The surface this antibody covers is a stretch of strands rich in lysine, with loops at its edges and a helix alongside that offers a tryptophan and an aspartate. It belongs to a DUF3052 domain-containing protein from Flavobacteriaceae.

Target: MSKTTKKLKLQQYSDIYILNKPESFDDTFKDISYSESIVTTSCVECALVFSQTKDEFINQMLTLFPRLLDHSVVWVFYPNDTSISEISKLHIELDWDFLGDYRLKPTKLIAIDNTWNAMKIKKIHV

Starting antibody Fv: VH: QVQLVQSGAEVKKPGASVKVSCKASGYTFTDLPINWVRQATGQGLEWMGWMIPENGQTGYAQKFQGRVTMTRNTSISTAYMELSSLRSEDTAVYYCARTLDDDDYDDYNALDVWGQGTTVTVSS VL: QSVLTQPPSVSAAPGQKVTISCSGSSSNIGLYGVYWYQQLPGTAPKLLIYSNNKRPSGIPDRFSGSKSGTSATLGITGLQTGDEADYYCGTSDFRRFMLIVFGGGTKLTVL

Computed backbone of the complex, before any changes:
């Protein structure tokens, strides 16, 4: 298993969805089974979502949100170089507002490598 | 044994800068964020910001934006906090602290290991 | 000043029980887990409770935590003179976009 797969504890999930994965991550996930589309499923327990812009993130979350269970986990992968990604400008105070609009909260931020981060997002329970 | 050891006390004049170091041992330094928290004499705890050692990403409390810089040197497992344009109200004990990693609950930001503190005195 | 409200002080005799409250809002305690720190005089804070009610290794079970709605409580039973310290609650705050916010602290006196 890759270092990334272990950091995200992906081995505990039988069905993993990886959306908008760049080719630079092809080797990272080669040892796990995953789907690149959620069209045919009504329930997503674990999703990895690659987003470089705020608009990409929002569009993906709109599609993904109806499929999340109470215990579902979403990891948002984004580059930390602000010249490449608007989501890399993610300040704790700025980008949490639109997650709240979709009843999601950030819980954990980890470094994947020198250029990529992953933010763990979970549903807000009422 | 997990430990964070900070640099010694500093005395500075208004307008100067201070850089406090925090050396980690007993765990893999790049695994967990380092937070900086300060406490003025007889006052409560004030969170200053957060730094991710593996790639250097930071998040600063808005009060310190523009005056604080948090960095690290991974080869010697050391985090740094630099505060510029010092004023007398910056006189405080400055702590580094490690984020606890517990995926079972949404308590990502608990601080399980603290450095011993570094007293910074700003006086003319 | 403090996002989270704690009583400034509490006191009780050795062997007794005391509780320390921490009052927040739907944007902090209502969304995130609560942690508690003990700060003995002249020392760094020490984690007592995380995830509302979990104890790190080495913390005796006479320290307990609970959360209800937007309020949290630290309970200390069998009070000892060595428990005399400042106690801080902490959590995250979604509306203030802060990863860590602290209560103002509660001074526990053991008489």
């Amino acid at each position: 298993m890759s270092k990334t797969t272990k950091k995200l504890k992906l081995q505990q999930y039988s069905d993993i969805y990886i959306l908008n994965k760049p080719e630079s991550f092809d080797d990272t996930f080669k040892d796990i089974s995953y789907s690149e589309s959620i069209v045919t499923t009504s329930c997503v327990e674990c999703a990895l979502v690659f987003s470089q812009t705020k608009d990409e993130f929002i569009n993906q979350m709109l599609t993904l949100f109806p499929r999340l269970l109470d215990h579902s986990v979403v990891w948002v992968f984004y580059p930390n170089d602000t010249s490449i990604s608007e989501i890399s400008k993610l300040h704790i105070e700025l980008d949490w507002d639109f997650l709240g609009d979709y009843r999601l909260k950030p819980t954990k931020l980890i470094a994947i490598d020198n250029t990529w981060n992953a933010m763990k997002i979970k549903k807000i329970h009422v | 044994q997990v430990q964070l050891v900070q640099s010694g006390a500093e005395v500075k004049k208004p307008g100067a800068s201070v850089k406090v170091s925090c050396k980690a041992s007993g765990y893999t330094f790049t695994d967990l964020p380092i937070n900086w928290v300060r406490q003025a004499t007889g006052q409560g705890l004030e969170w200053m910001g957060w730094m991710i050692p593996e790639n250097g990403q930071t998040g600063y409390a808005q009060k310190f934006q523009g005056r604080v810089t948090m960095t690290r040197n991974t080869s010697i497992s050391t985090a740094y906090m630099e505060l510029s344009s010092l004023r007398s109200e910056d006189t405080a004990v400055y702590y580094c602290a490690r984020t606890l990693d517990d995926d079972d609950y949404d308590d990502y930001n608990a601080l399980d290991v603290w450095g011993q503190g570094t007293t910074v005195t700003v006086s003319s | 000043q403090s996002v989270l409200t704690q009583p400034p002080s509490v006191s009780a005799a050795p062997g007794q029980k005391v509780t320390i409250s921490c009052s927040g809002s739907s944007s902090n305690i209502g969304l995130y887990g609560v942690y508690w720190y003990q700060q003995l005089p002249g020392t760094a804070p020490k984690l007592l409770i995380y995830s509302n009610n979990k104890r790190p290794s080495g913390i005796p079970d006479r320290f307990s935590g609970s959360k209800s709605g937007t309020s949290a409580t630290l309970g200390i039973t069998g009070l000892q003179t060595g428990d005399e310290a400042d106690y801080y609650c902490g959590t995250s705050d979604f509306r203030r976009f802060m990863l860590i916010v602290f209560g103002g602290g509660t001074k526990l006196t053991v008489l």

Every structure and change in binding you'll meet was predicted, not measured. H: and L: mark the binder's heavy and light chains, each numbered sequentially, and target residues carry no prefix. The baseline is the best design so far.

## Candidate 1

We began with H:Asp106 to Leu, replacing a residue that formed salt bridges with Lys105 and Lys122. Swapped into the baseline, it barely altered predicted binding and wasn't kept. Leucine found no lasting partner, so those bridges were apparently dispensable at this stage.

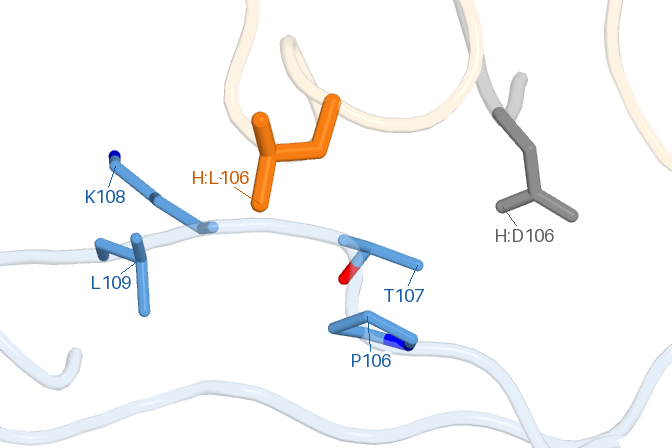
H:Asp106 to Leu near Thr107 and Lys108, with the old side chain in gray overlaid on the new pose, the new one orange and the target blue. The close-ups each come from a single predicted structure, whose polar contacts are dashed; the text counts only contacts that most of the models share.

## Candidate 2

We tried L:Phe97 to Asn, where the ring lay against Trp96; modelled binding held steady, and the baseline stayed. Asparagine hydrogen-bonded to Trp96, and H:Asp106 gained a backbone bond with Lys108, perhaps offsetting the lost packing.

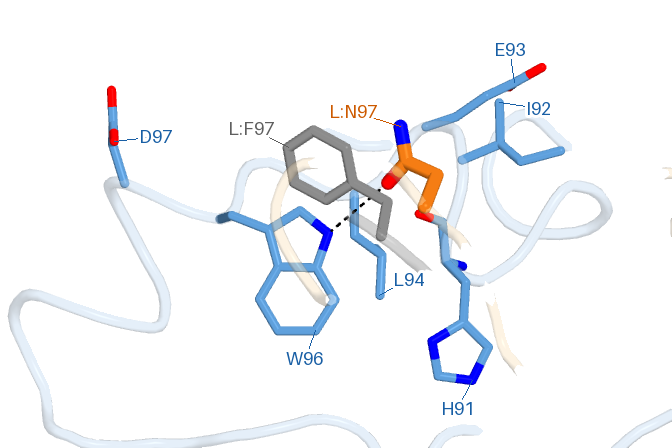
L:Phe97 to Asn beside Leu94, Trp96 and Asp97.

## Candidate 3

Next came H:Asp103 to Gln, H:Asp106 to Gln and L:Phe97 to Gln. The aspartates had paired with Lys9, Lys105 and Lys122, the ring with Trp96. Predicted affinity, relative to the baseline, decreased sharply. No reliable pose emerged, so contacts can't explain it, though removing two negative charges may have weakened attraction to the lysines.

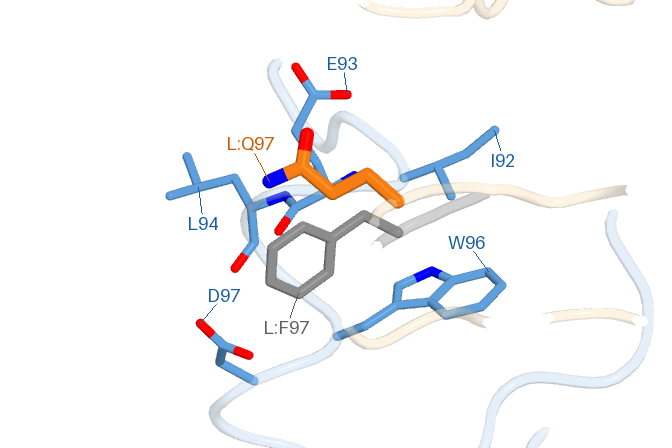
L:Phe97 to Gln, overlaid on the earlier pose near Trp96.

## Candidate 4

Here we modelled H:Glu54 to Gln, where glutamate bridged to Lys7 and touched Ala111. It appeared to enhance binding and became the baseline. Glutamine gave up the bridge, rested against Ala111 and Asp113, and hydrogen-bonded to Asn114. A neutral amide probably suits Asp113 better than another acid does.

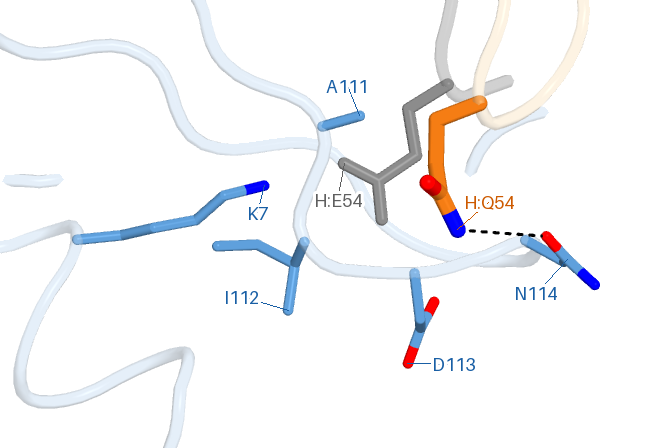
H:Glu54 to Gln among Lys7, Ala111, Asp113 and Asn114.

## Candidate 5

Now take H:Asp104 to Gln, H:Tyr108 to Met and L:Tyr32 to Ile. The first had no regular partner, the second leaned on Lys108 and Leu109, and the third hydrogen-bonded to Pro106's backbone. Put simply, this binder was predicted to stick less tightly. Methionine made a backbone bond with Thr107, but isoleucine merely grazed Lys105. Losing the Pro106 bond, or another negative charge, may have contributed.

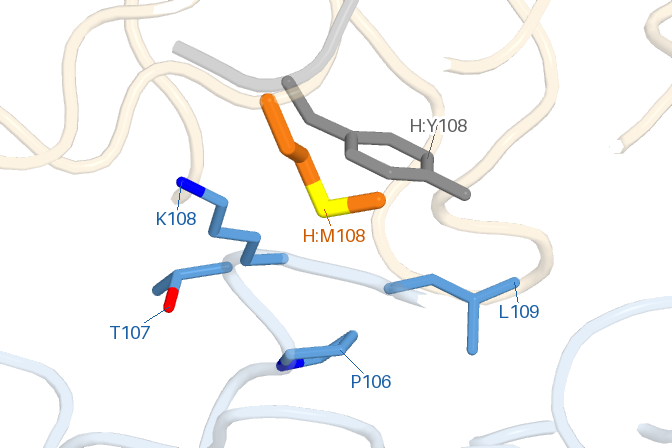
H:Tyr108 to Met beside Thr107, Lys108 and Leu109.

## Candidate 6

This candidate combined H:Thr58 to His, H:Asp103 to Gln, L:Leu31 to Glu and L:Phe97 to Met. In order, the originals brushed His91, touched Lys9, held Lys105 and Ile124, and lay against Trp96. In the prediction, the combination seemed to hurt. Glutamate gained a salt bridge to Lys105 and methionine kept Trp96, but the Lys9 contact faded and the pose shifted, leaving no clear culprit.

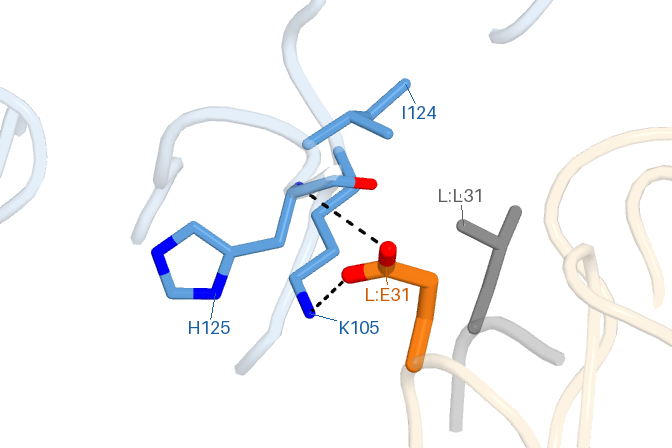
L:Leu31 to Glu with Lys105, Ile124 and His125.

## Candidate 7

H:Pro33 to Ile and L:Leu99 to Ala changed residues without lasting contacts. With them came H:Gln57 to His, where glutamine touched His91 and bonded to Asn117, and L:Phe94 to Val, where the ring met Trp96, Gly100, Lys105 and Pro106. Swapped into the baseline, they boosted predicted binding, and all four were carried forward.

Histidine hydrogen-bonded to Tyr78 and nestled against Asn80, Ser88 and Asn117, while valine and isoleucine touched the target only lightly. Histidine's polar ring may suit that polar patch, but we can't credit it alone.

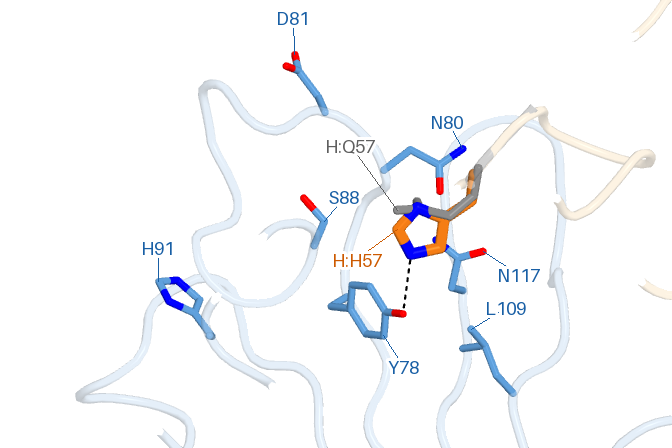
H:Gln57 to His among Tyr78, Asn80, Ser88 and Asn117.

## Candidate 8

We tried H:Trp50 to Val, H:Thr99 to Lys and H:Asp101 to Glu, where only the tryptophan had a consistent partner, Leu109. Modelled binding held steady, so the baseline stood. None of the new residues engaged the target. Elsewhere, L:Leu31 gained packing against Lys105, and L:Phe97 against Thr107 and Lys108, possibly balancing lost heavy-chain hydrogen bonds to Lys7, Tyr78 and Asn80.

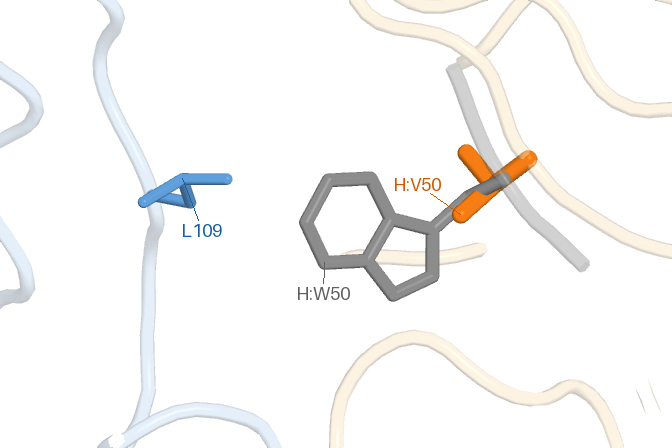
H:Trp50 to Val near Leu109.

## Candidate 9

H:Trp50 to Val and H:Thr99 to Lys returned, now with H:Tyr108 to Ser, whose ring by then only skimmed Thr107. Predicted affinity increased over the baseline, and all three were kept.

Serine made no lasting contact, and the gains and losses elsewhere matched candidate 8. The difference therefore lay in shrinking H:Tyr108, keeping H:Asp101, or both; the contacts don't tell us why.

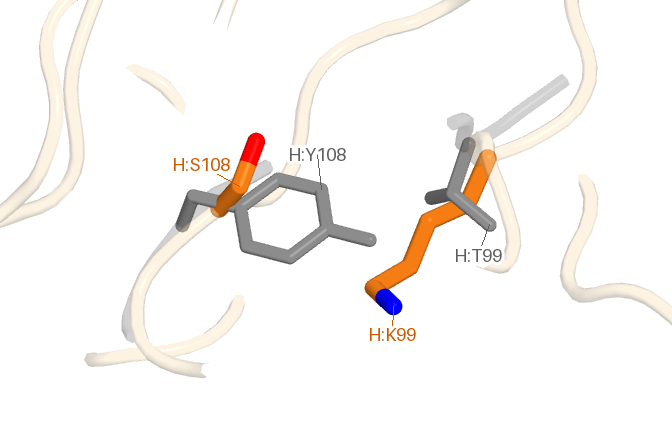
H:Tyr108 to Ser and H:Thr99 to Lys, with no target residue near enough to draw.

## Candidate 10

Here we modelled H:Asn55 to Ile, H:His57 to Lys, L:Leu31 to Gly and L:Tyr32 to Glu. The heavy pair had held Asn80, Asp113, Asn114 and Asn117; the light pair, Lys105, Pro106 and Ile124. Binding appeared severely impaired. There was no trustworthy pose to inspect, but disturbing both patches together was plausibly too much.

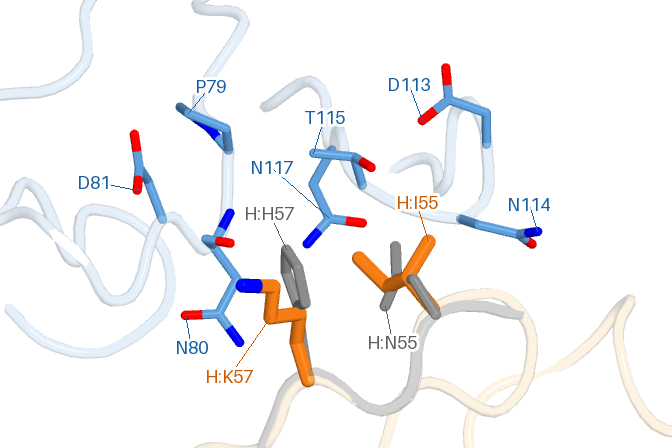
H:Asn55 to Ile and H:His57 to Lys, overlaid on the earlier pose near Asn80, Asn114 and Asn117.

## Candidate 11

Consider H:Ile52 to Thr, H:Gln54 to Tyr, H:His57 to Asn and L:Val94 to Gln. The glutamine had hydrogen-bonded to Asn114 and the histidine to Asn117, while the others made glancing contacts. Simply put, the binder was expected to stick far less tightly. Both bonds vanished, which probably outweighed a new one from L:Gln94 to Leu104's backbone.

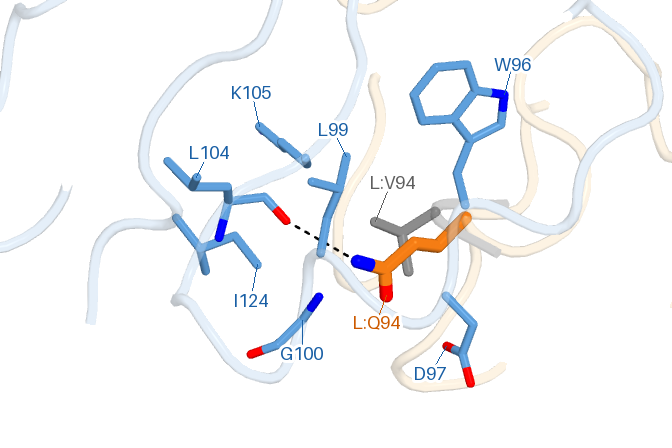
L:Val94 to Gln near Trp96, Leu104 and Lys105.

## Candidate 12

Then came H:Asp106 to Arg, L:Leu31 to Val and L:Arg95 to Lys. The aspartate now bridged Lys120 and Lys122, the leucine held Lys105 and Ile124, and the arginine paired with Asp97. These mutations seemed to hurt predicted binding badly.

Valine preserved its contacts, but the other positions lost their salt bridges. Since neutral leucine had earlier been tolerated in place of H:Asp106, putting a positive charge near lysines may have cost more than removing the acid.

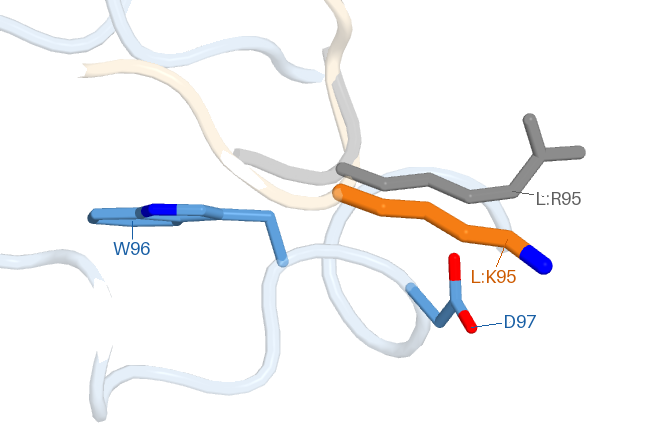
L:Arg95 to Lys beside Trp96 and Asp97.

## Candidate 13

L:Tyr32 to His replaced a ring that lay against Lys105 and hydrogen-bonded to Pro106's backbone. Swapped into the baseline, this single mutation greatly impaired predicted binding. Histidine scarcely reached Pro106, and neighbouring L:Leu31 lost its packing against Lys105. The shorter side chain probably couldn't bond where tyrosine's hydroxyl could, which also fits the candidates carrying isoleucine or glutamate here.

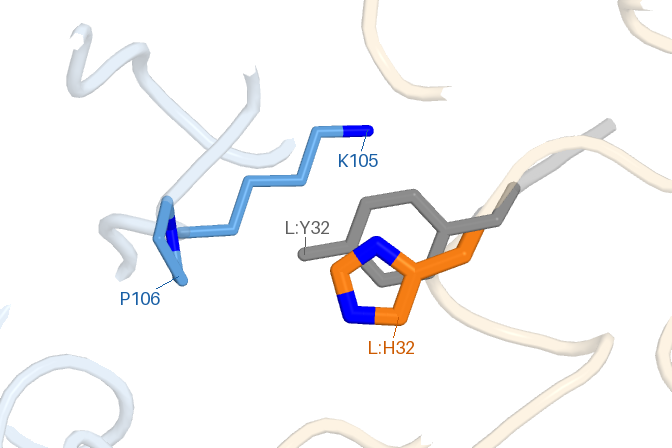
L:Tyr32 to His with Lys105 and Pro106.

## Candidate 14

We tried H:Asn55 to Ile, H:His57 to Ala and L:Val94 to Phe. Both heavy residues had hydrogen-bonded to Asn117, the asparagine also to Asp113's backbone, while valine brushed Trp96, Lys105 and Pro106. Modelled binding dropped. The restored phenylalanine packed broadly, from Asp97 to Pro106, but apparently couldn't repay the loss of those hydrogen bonds.

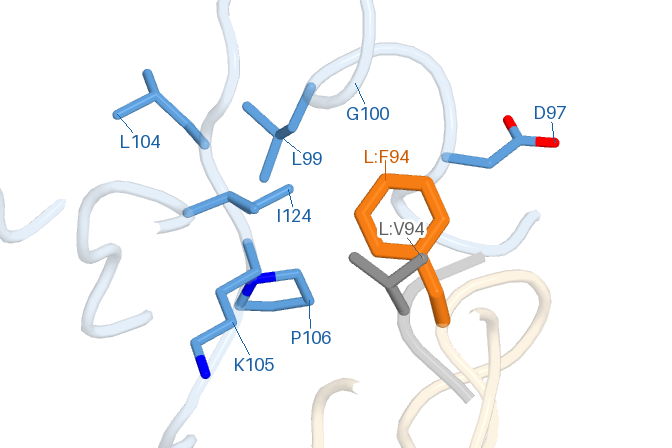
L:Val94 to Phe among Asp97, Leu99, Gly100 and Pro106.

## Candidate 15

Next were H:His57 to Gln, L:Val94 to Leu and L:Phe97 to Ile. Histidine had met Asn80 and Asn117, valine touched lightly, and phenylalanine now spanned Pro106, Thr107, Lys108 and Met119. Predicted affinity decreased against the baseline.

Glutamine kept the Asn117 bond and leucine settled against Lys105 and Pro106, but isoleucine retained only Pro106. Bonds to the Asp113 and Thr107 backbones also went. The phenylalanine, replaceable in candidate 2, may have mattered more in its new surroundings.

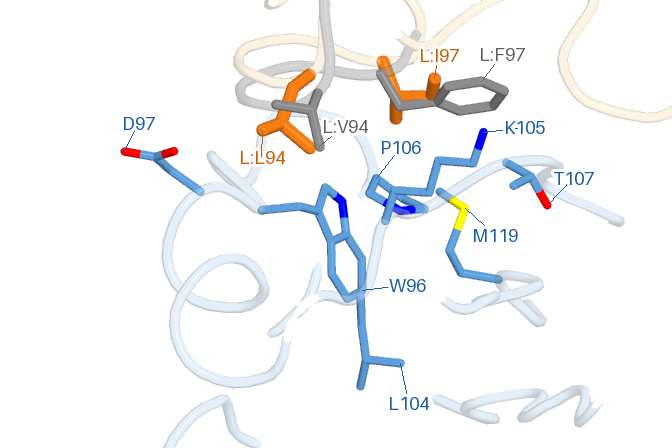
L:Phe97 to Ile and L:Val94 to Leu near Lys105, Pro106 and Met119.

## Candidate 16

Here we modelled H:Gln54 to Ser, H:Gly59 to Met, H:Asp106 to His and L:Arg95 to Trp. Glycine had no steady partner; the others bonded to Asn114, the Lys120 and Lys122 pair, and Asp97, respectively. Binding appeared greatly weakened. The pose moved and those polar links disappeared. Methionine found His91 and Ile92, and tryptophan Trp96 and Asp97, but added bulk seemed a poor substitute.

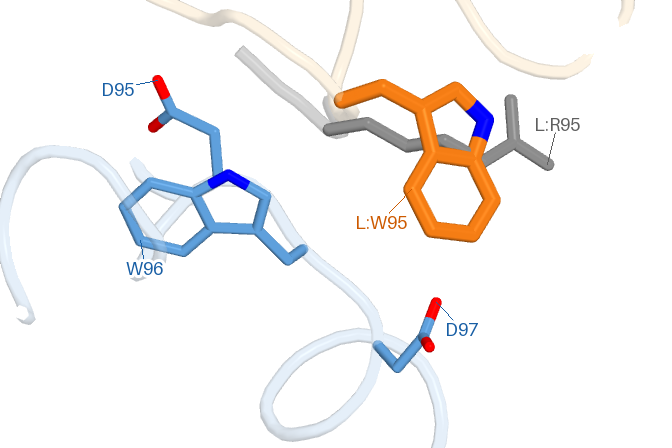
L:Arg95 to Trp beside Asp95, Trp96 and Asp97.

## Candidate 17

Now take H:Asp107 to Trp, L:Val94 to Leu, L:Arg95 to Glu and L:Met98 to Phe. Aspartate had held Lys105 and Thr107, arginine Asp97, and methionine Leu109, with valine touching lightly. Put simply, this binder was predicted to stick much less tightly. Phenylalanine added contacts with Leu94 and Met119, but the Lys105 and Asp97 salt bridges were gone, and glutamate probably repelled Asp97.

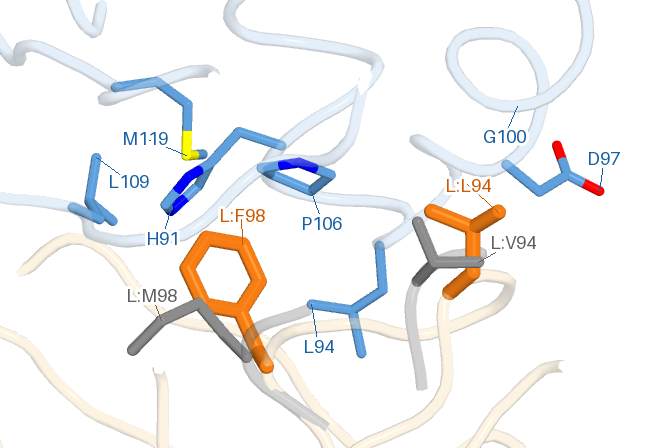
L:Val94 to Leu and L:Met98 to Phe near Leu94, Pro106, Leu109 and Met119.

## What the predictions favor

The best design was candidate 9, which also carried the mutations from candidates 4 and 7 and was predicted to bind far better than the start.

Final design: VH: QVQLVQSGAEVKKPGASVKVSCKASGYTFTDLIINWVRQATGQGLEWMGVMIPQNGHTGYAQKFQGRVTMTRNTSISTAYMELSSLRSEDTAVYYCARKLDDDDYDDSNALDVWGQGTTVTVSS VL: QSVLTQPPSVSAAPGQKVTISCSGSSSNIGLYGVYWYQQLPGTAPKLLIYSNNKRPSGIPDRFSGSKSGTSATLGITGLQTGDEADYYCGTSDVRRFMAIVFGGGTKLTVL

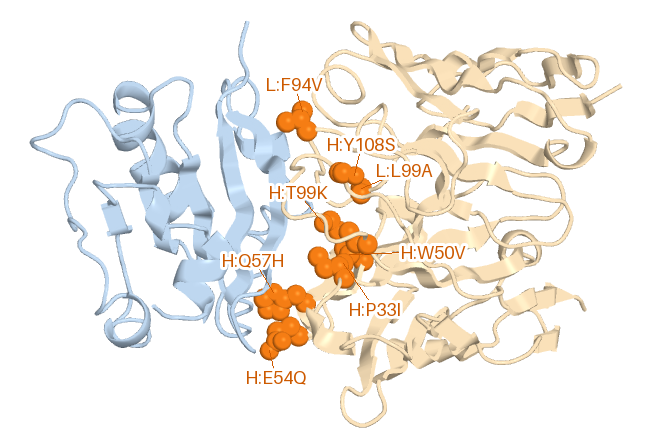
The final complex, with the target pale blue, the binder pale orange and the mutated side chains as orange spheres.

So what does this target want? Around Asp113, Asn114 and Asn117, the predictions favor neutral hydrogen-bonding side chains: H:Gln54, H:Asn55 and H:His57. Facing the lysines they favor acids, H:Asp103, H:Asp106 and H:Asp107, and opposite Asp97 the positive L:Arg95. Along the strand from Lys105 to Leu109, they favor hydrophobic packing by L:Leu31, L:Phe97 and L:Met98, with L:Tyr32 reaching the backbone.

Single mutations support H:Gln54 and L:Tyr32; the rest is inferred from contacts and combinations. On that evidence, avoid shortening that tyrosine, putting like charges together, or trading hydrogen bonds and salt bridges for bulk.